Sequence variants of a nanobody designed against a bacterial CBS domain-containing protein

The target is a CBS domain-containing protein from bacteria.

Target sequence: MKVHDIMTLNPVCISDAATIYDAHALMQSRGVRHLPVISETSGTLVGVLTHKKMIATVMSLYNRYGAGALDRRERHMPLTELVETEYPVLFSDTPLLEVVDYFIQHKYGCLPVTDADGKVQGIITSSDFVSLCKQLLQAQ

Starting nanobody, numbered sequentially along the chain: EVQLVESGGGLVQPGRSLTLSCAASGFAFSKLAMGWYRQAPGKQRELVAAIEYETIEYADSVKGRFTISRDNAKNSIYLQMNSLRPEDTALYYCAARPVYRIKRYWGQGTQVTVSS

The two are predicted to dock like this:
């Protein structure tokens, strides 16, 4: 079995031209903790923005500028300053057993999946493996 | 650090063939997605062919004429280019991306010129 057999299609992504405000609002409205960040110029994956990194940045802005200025500061701060460009990425045909081992060893909950050109095809999550486990247990 | 060494470019007449090669080092070869990109004057760099694990992809403009292949024993990929056309003239780059990483590594490029 390969990553593309169980991955989540059409993941919530955000442009690298977006602001912290845009990312914060998108995470809240869509209930997601990870956003693949897409280059507006090339359409390829640049990195990932995590909820943890975004919250740390919001708290830093609050501490520096106070609650009264937070909204305006978030609206003008570029997302590119927060993007994790060292984040792990999978290929669609990566073997699932290898990915399970990776999740166990590295404590990730969500990894983006790209094609050879770096275009996002989906995400793979711990929930995808739980769903697979259910299917396999039901087939016994 | 992945290092890529390209070879095989040159000047050829339309309708002829050319083979490009790229040797990789500095990472487990079986864990690299690899491919060929090209950049014609005044154009953006574009994917020509890629191989990741067992999956092969081609640009529509080269399907049926170009073949990518992989030799794990030599840590190399190849691009067999048949039925070359003037529009295939470009600087051809080898590229590699390790699994679990976003960073892509590039070769220096090798020039292919197709003209009569």
């Amino acid at each position: 079995m390969k990553v593309h057999d169980i991955m989540t299609l059409n993941p919530v992504c955000i442009s690298d031209a977006a602001t912290i405000y845009d990312a914060h609002a998108l995470m809240q409205s869509r209930g997601v903790r990870h956003l693949p960040v897409i280059s507006e110029t090339s359409g390829t994956l640049v990195g990932v923005l995590t909820h943890k990194k975004m919250i740390a940045t919001v708290m830093s802005l609050y501490n520096r500028y106070g609650a009264g200025a937070l909204d305006r500061r978030e609206r003008h701060m570029p997302l590119t300053e927060l993007v994790e460009t060292e984040y792990p990425v999978l290929f669609s045909d990566t073997p699932l057993l290898e990915v399970v081992d990776y999740f166990i060893q590295h404590k990730y909950g969500c990894l983006p999946v790209t094609d050879a050109d770096g275009k996002v095809q989906g995400i793979i999550t711990s929930s995808d493996f739980v769903s697979l486990c259910k299917q396999l247990l039901q087939a016994q | 650090e992945v290092q890529l060494v390209e070879s095989g470019g040159g000047l050829v007449q339309p309708g002829r063939s050319l083979t490009l090669s790229c040797a990789a080092s500095g990472f487990a070869f079986s864990k690299l997605a690899m491919g060929w990109y090209r950049q014609a004057p005044g154009k953006q760099r574009e994917l020509v062919a890629a191989i990741e694990y067992e999956t092969i992809e081609y640009a529509d403009s080269v399907k049926g004429r170009f073949t990518i292949s992989r030799d794990n024993a030599k840590n190399s990929i190849y691009l067999q280019m048949n039925s070359l056309r003037p529009e295939d003239t470009a600087l051809y780059y080898c590229a590699a991306r390790p699994v679990y990483r976003i960073k892509r590594y590039w070769g220096q490029g090798t020039q292919v010129t197709v003209s009569s």

All structures and binding outcomes described here are computational predictions, and none has been measured.

Trial 1 makes the change K31M in CDR1 of the starting nanobody, which serves as the first template, and predicted affinity is much lower. Binder K31 forms a salt bridge with target E98. Methionine has a similar length but no charge, which may contribute to the loss, although the variant cannot be placed reliably enough to tell. The template is unchanged.

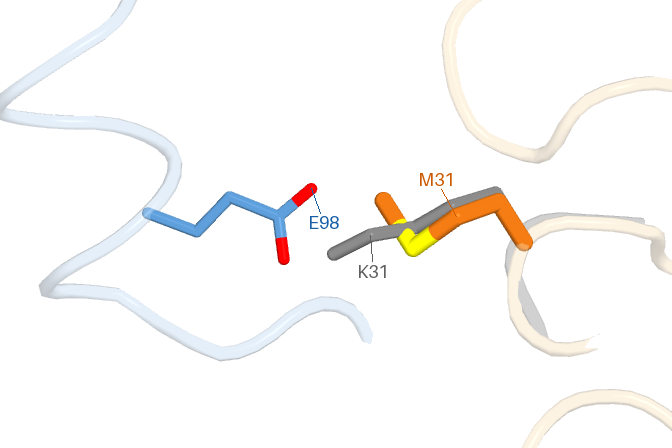
K31M near target E98, with the variant laid onto the template pose, the old side chain gray, the new one orange and target residues blue. Throughout, dashed lines are the polar contacts of just the one model drawn; only those that persist from model to model count as bonds in the text.

Trial 2 combines K31R with R97Y and P98W in CDR3, giving much lower predicted affinity. In the template, binder R97 rests against target F91 and hydrogen-bonds to target T114 and the D115 backbone, while binder P98 only grazes F91. K31R preserves the charge, but tyrosine is unlikely to reproduce the bonds of R97, and tryptophan adds considerable bulk. No dependable pose emerges, and all three changes are discarded.

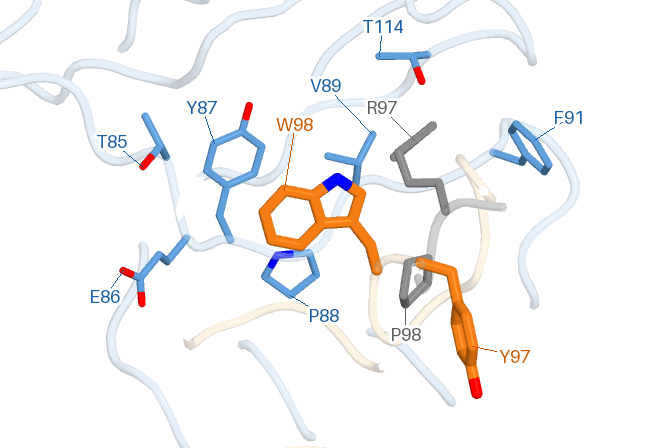
R97Y and P98W with target V89, F91 and T114.

In trial 3, Y53A in CDR2 and I102P in CDR3 lower predicted affinity sharply. Binder Y53 lies against target F91, D93, T94 and P95, and binder I102 covers a largely nonpolar patch including target L45, V46 and V89. Proline may both reduce that coverage and distort the loop, but the pose is uncertain and the two effects cannot be separated. Neither change is kept.

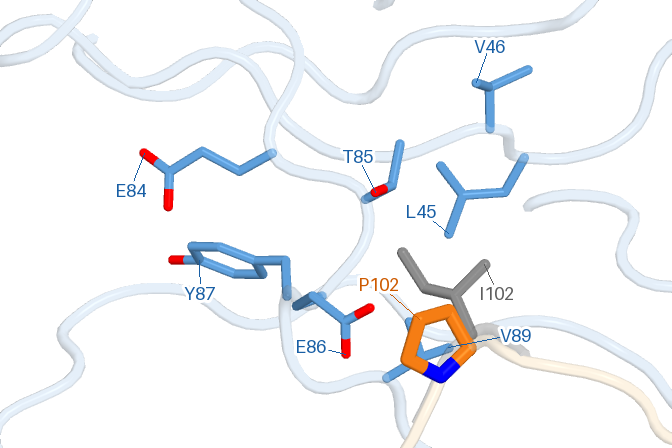
I102P laid onto the template pose, near target L45, V46, T85 and V89.

Trial 4 introduces P98V and Y100F in CDR3, and predicted affinity is higher. Binder V98, like the proline, hardly reaches target F91. Binder F100 gives up the hydrogen bond to target E98 but retains packing against target P88, L90 and Y102 and the backbone pairing with V89. Binder V99 gains contact with target L90 and T94, and framework L47 with target A116. This added packing may outweigh the losses, which include the salt bridge from binder K31 and a hydrogen bond from binder Y37 to target D117. The variant becomes the template.

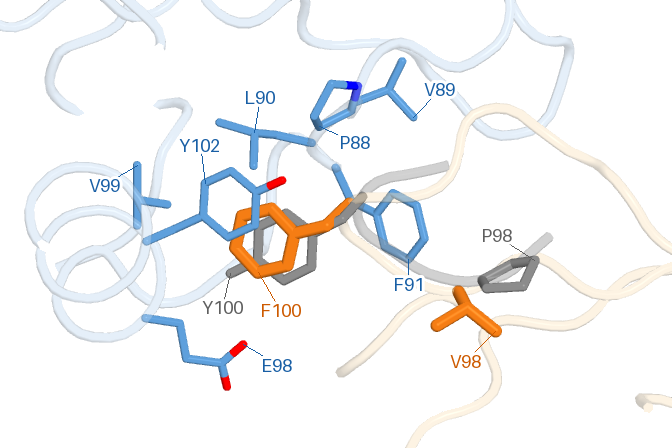
P98V and Y100F with target P88, L90, F91, E98 and Y102.

Trial 5 tests A33L in CDR1, which lowers predicted affinity. Both side chains contact target F91, but with leucine, binder E54 and T55 lose their backbone hydrogen bonds to target D93. The larger residue may push the neighboring CDR2 out of position. Alanine stays.

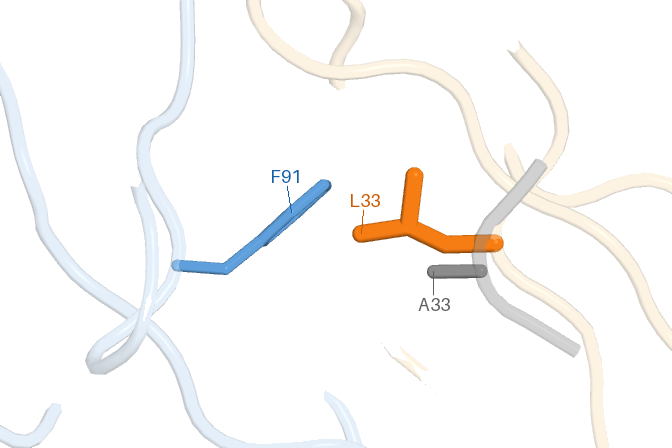
A33L beside target F91.

Trial 6 brings together T55N, V99T and I102V, and predicted affinity falls. In CDR2, binder N55 keeps the backbone hydrogen bond to target D93 but not the side-chain one. Binder T99 gains a hydrogen bond to target T94 while losing contact with L90, and the shorter binder V102 no longer reaches target L45 or V89. Reduced hydrophobic packing by CDR3 is a plausible cause. The template stands.

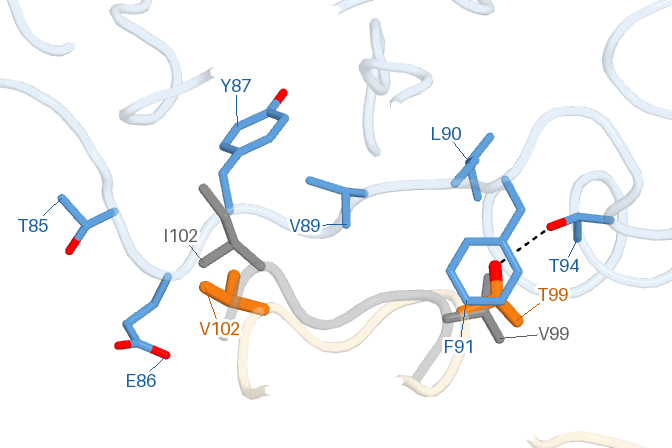
V99T and I102V with target Y87, V89, L90, F91 and T94.

With E54Y, V99I and R101N, trial 7 yields lower predicted affinity. Binder Y54 retains the backbone hydrogen bond to target D93 and adds contact with target K2. Binder I99 meets the same residues as valine, and position 101 remains at the margin of the interface. The salt bridge from binder K31 even returns, so the contacts do not explain the decline. The changes are dropped.

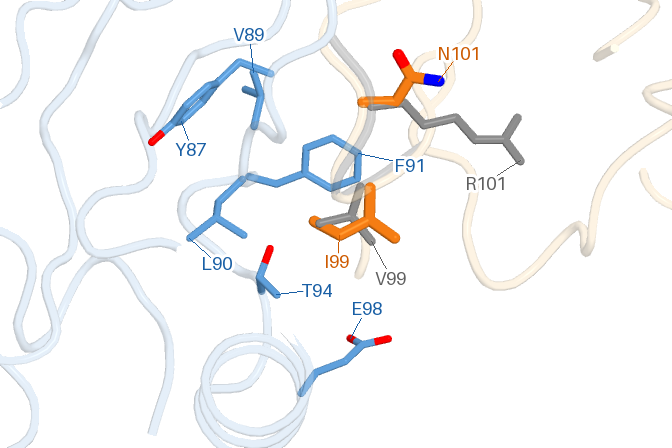
V99I and R101N with target Y87, V89, L90, F91 and T94.

Trial 8 applies E52Q, V99L and F100Y, and predicted affinity rises. In CDR2, binder E52 contacts only target A116, whereas Q52 also packs against target F91 and D93 and hydrogen-bonds to D93 and the A116 backbone. A neutral amide probably suits this acidic region better than a carboxylate. Binder L99 and Y100 keep their predecessors' partners, while binder K31 and Y37 regain their bonds to target E98 and D117, respectively. No change can be credited alone, and all three enter the template.

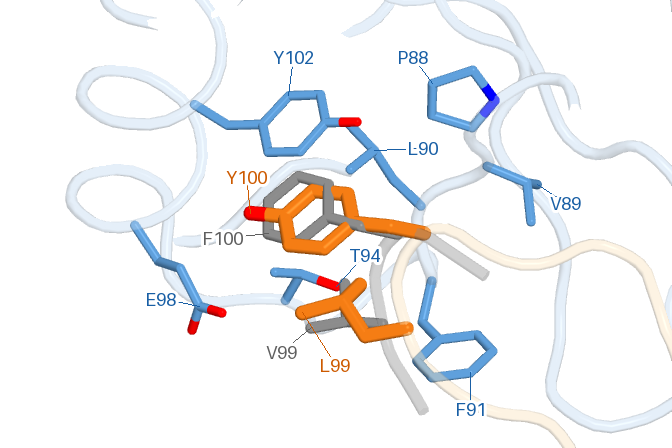
V99L and F100Y with target P88, L90, F91, T94 and Y102.

In trial 9, Y53E and Y100F leave predicted affinity about the same. Binder E53 touches target D93 but not T94 or P95, and binder Q52 loses its hold on target A116. Binder F100 makes the same contacts as tyrosine. Unless the effects cancel, neither the ring at position 53 nor the hydroxyl at 100 appears to contribute much. The template is retained.

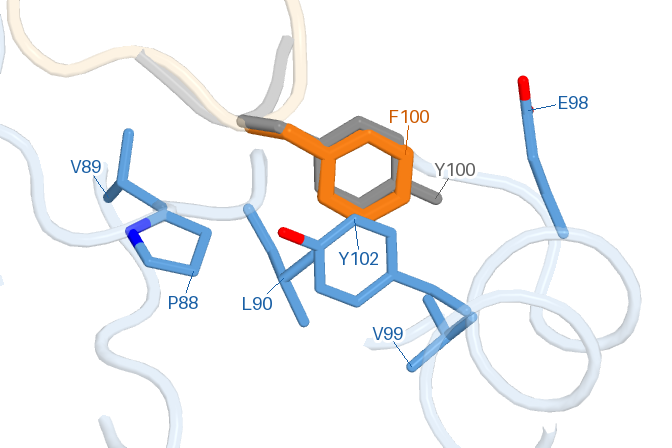
Y100F with target P88, V89, L90 and Y102.

Trial 10 carries K31I, T55R and L99D, with far lower predicted affinity and no reliable pose. K31I removes the charge that pairs with target E98, and T55R replaces a small residue hydrogen-bonded to target D93 with a long one. L99D puts a carboxylate where leucine sits against target L90, F91 and T94, and burying a charge there is likely to be costly. Any of these could contribute, and none is kept.

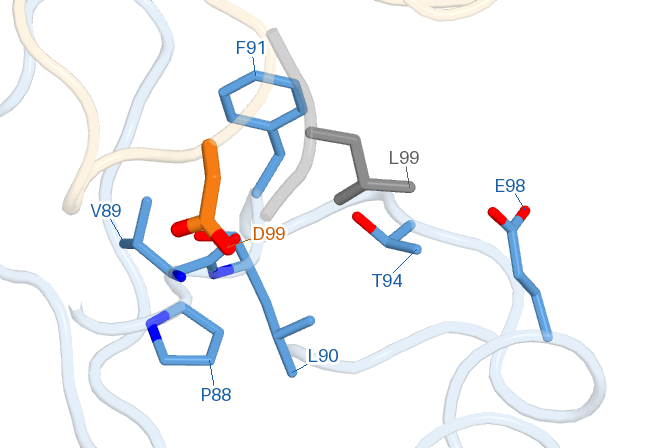
L99D laid onto the template pose, near target L90, F91 and T94.

Trial 11 makes the changes Q52F, Y53E and R97L, and predicted affinity drops steeply. The nanobody is modelled on a different surface, with binder F52 against target H24, I55, V58 and M59, binder E53 hydrogen-bonded to target H24 and H51, and binder L97 against target L61 and Y62. Nonpolar side chains cannot supply the hydrogen bonds of Q52 and R97, which may explain the departure from the original site. The variant is set aside.

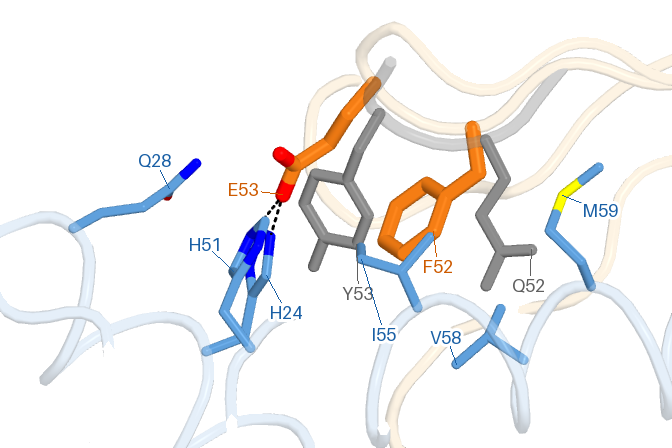
Q52F and Y53E with target H24, H51, I55 and M59, with the template binder laid onto the variant's pose.

For trial 12, E57D, L99F and R104E give much lower predicted affinity. Binder position 57, in CDR2 close to target D115, remains acidic, and phenylalanine may be too bulky for the space filled by binder L99. R104E reverses the charge of a CDR3 residue that forms a salt bridge with target D117, so repulsion is likely. Without a trustworthy pose these explanations remain tentative, and the template is unchanged.

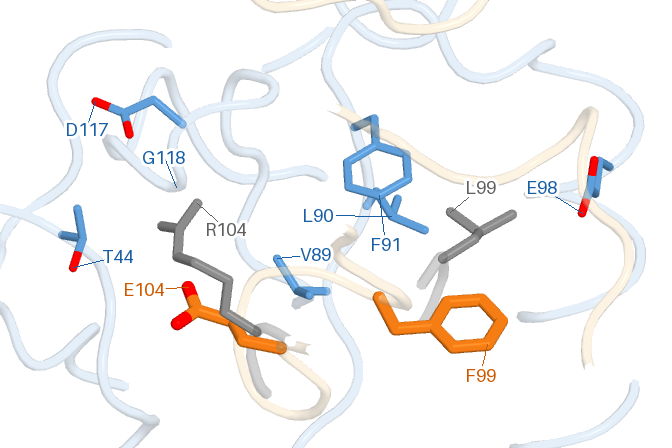
L99F and R104E laid onto the template pose, near target L90, F91 and D117.

Trial 13 tests Y53G, which raises predicted affinity. Binder Y53 packs against target D93, T94 and P95, whereas glycine only brushes D93. Binder E54 gains a backbone hydrogen bond to target D93, although binder T55 loses its bond to that residue and binder Q52 loses contact with target A116. Glycine may let the CDR2 backbone settle more favorably, but the contacts alone do not account for the gain. The template now carries G53.

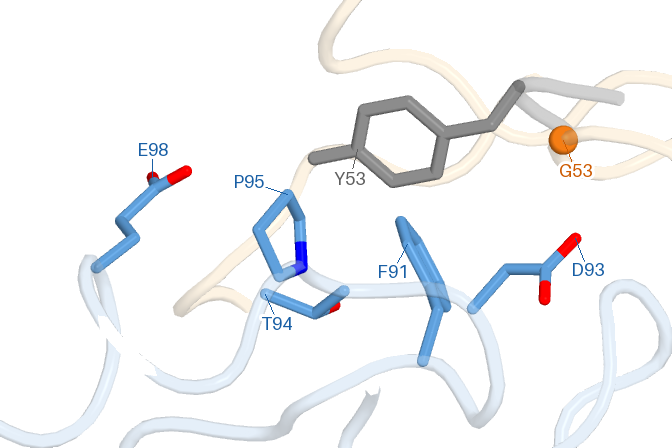
Y53G with target F91, D93, T94 and P95.

Trial 14 introduces L32R in CDR1, and predicted affinity is far lower. Both residues make only marginal contact with target F91, and target D93 merely exchanges a hydrogen bond with binder E54 for one with binder Q52. Such modest differences do not explain the result, though arginine might disturb the packing of CDR1 within the nanobody. Leucine stays.

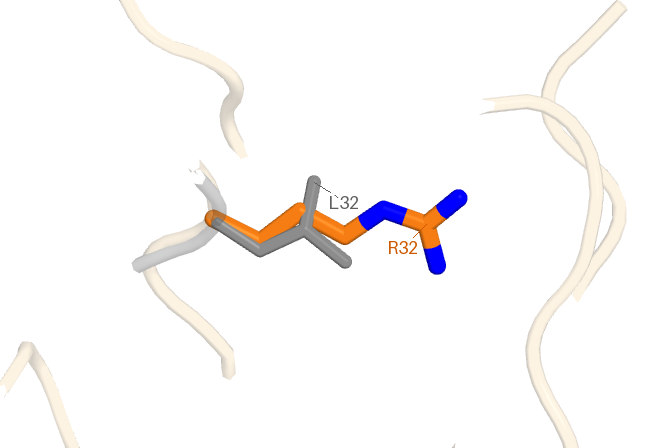
L32R, with no target residue close enough to be drawn.

In trial 15, A33V, I102L and R104Y lower predicted affinity greatly. In the template, binder A33 sits against target F91 and A116, where extra bulk may fit poorly. Leucine branches differently from binder I102, which covers target L45, V46, T85, Y87 and V89, and tyrosine cannot replace the salt bridge from binder R104 to target D117. The variant has no well-defined pose, so the cause is unresolved, and it is not carried forward.

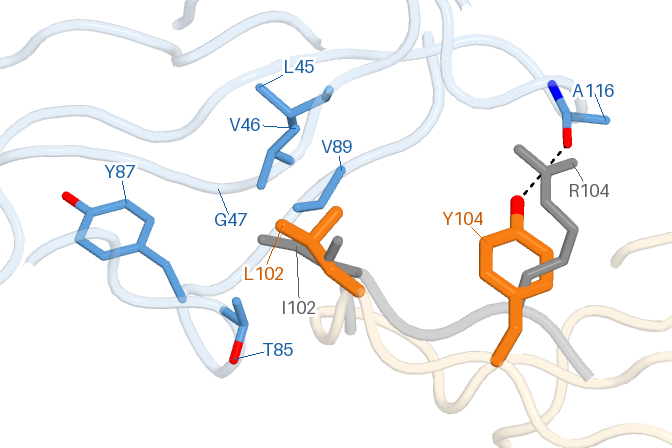
I102L and R104Y laid onto the template pose, near target L45, V46, V89 and A116.

The best design is the trial 13 variant, which differs from the start by E52Q, Y53G, P98V and V99L. Its predicted affinity is much higher than that of the starting nanobody, and its interface is modelled with moderate confidence.

Final sequence: EVQLVESGGGLVQPGRSLTLSCAASGFAFSKLAMGWYRQAPGKQRELVAAIQGETIEYADSVKGRFTISRDNAKNSIYLQMNSLRPEDTALYYCAARVLYRIKRYWGQGTQVTVSS

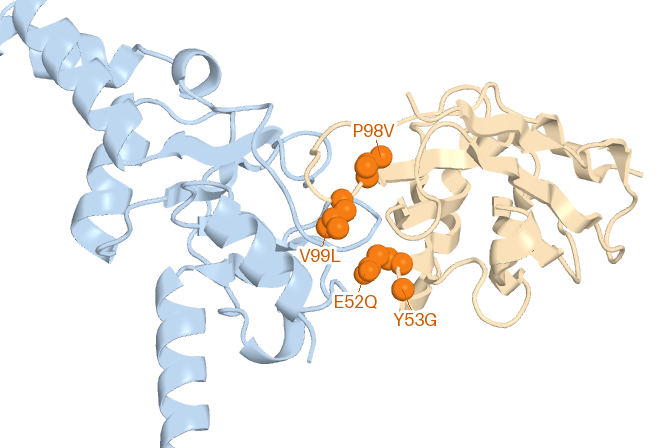
The final complex, with the target pale blue, the binder pale orange and side chains that differ from the start shown as orange spheres.

The predictions favor a binder whose CDR3 lays hydrophobic side chains along target P88 to F91. This means an aliphatic residue such as leucine at binder position 99, tyrosine or phenylalanine at 100 with its backbone paired to target V89, and isoleucine at 102 reaching target L45 and V46. Around this core they favor basic or neutral polar partners for an acidic surface: binder K31 for target E98, binder R97 for target T114 and the D115 backbone, binder Y37 and R104 for target D117, and binder Q52 beside target D93. Small residues are preferred at binder positions 33 and 53.

Single changes argue against methionine at binder position 31, arginine at 32 and leucine at 33. With less certainty, because the evidence comes from combined changes, the predictions also disfavor polar or aromatic residues at 99, replacement of I102, and loss of the arginines at 97 and 104.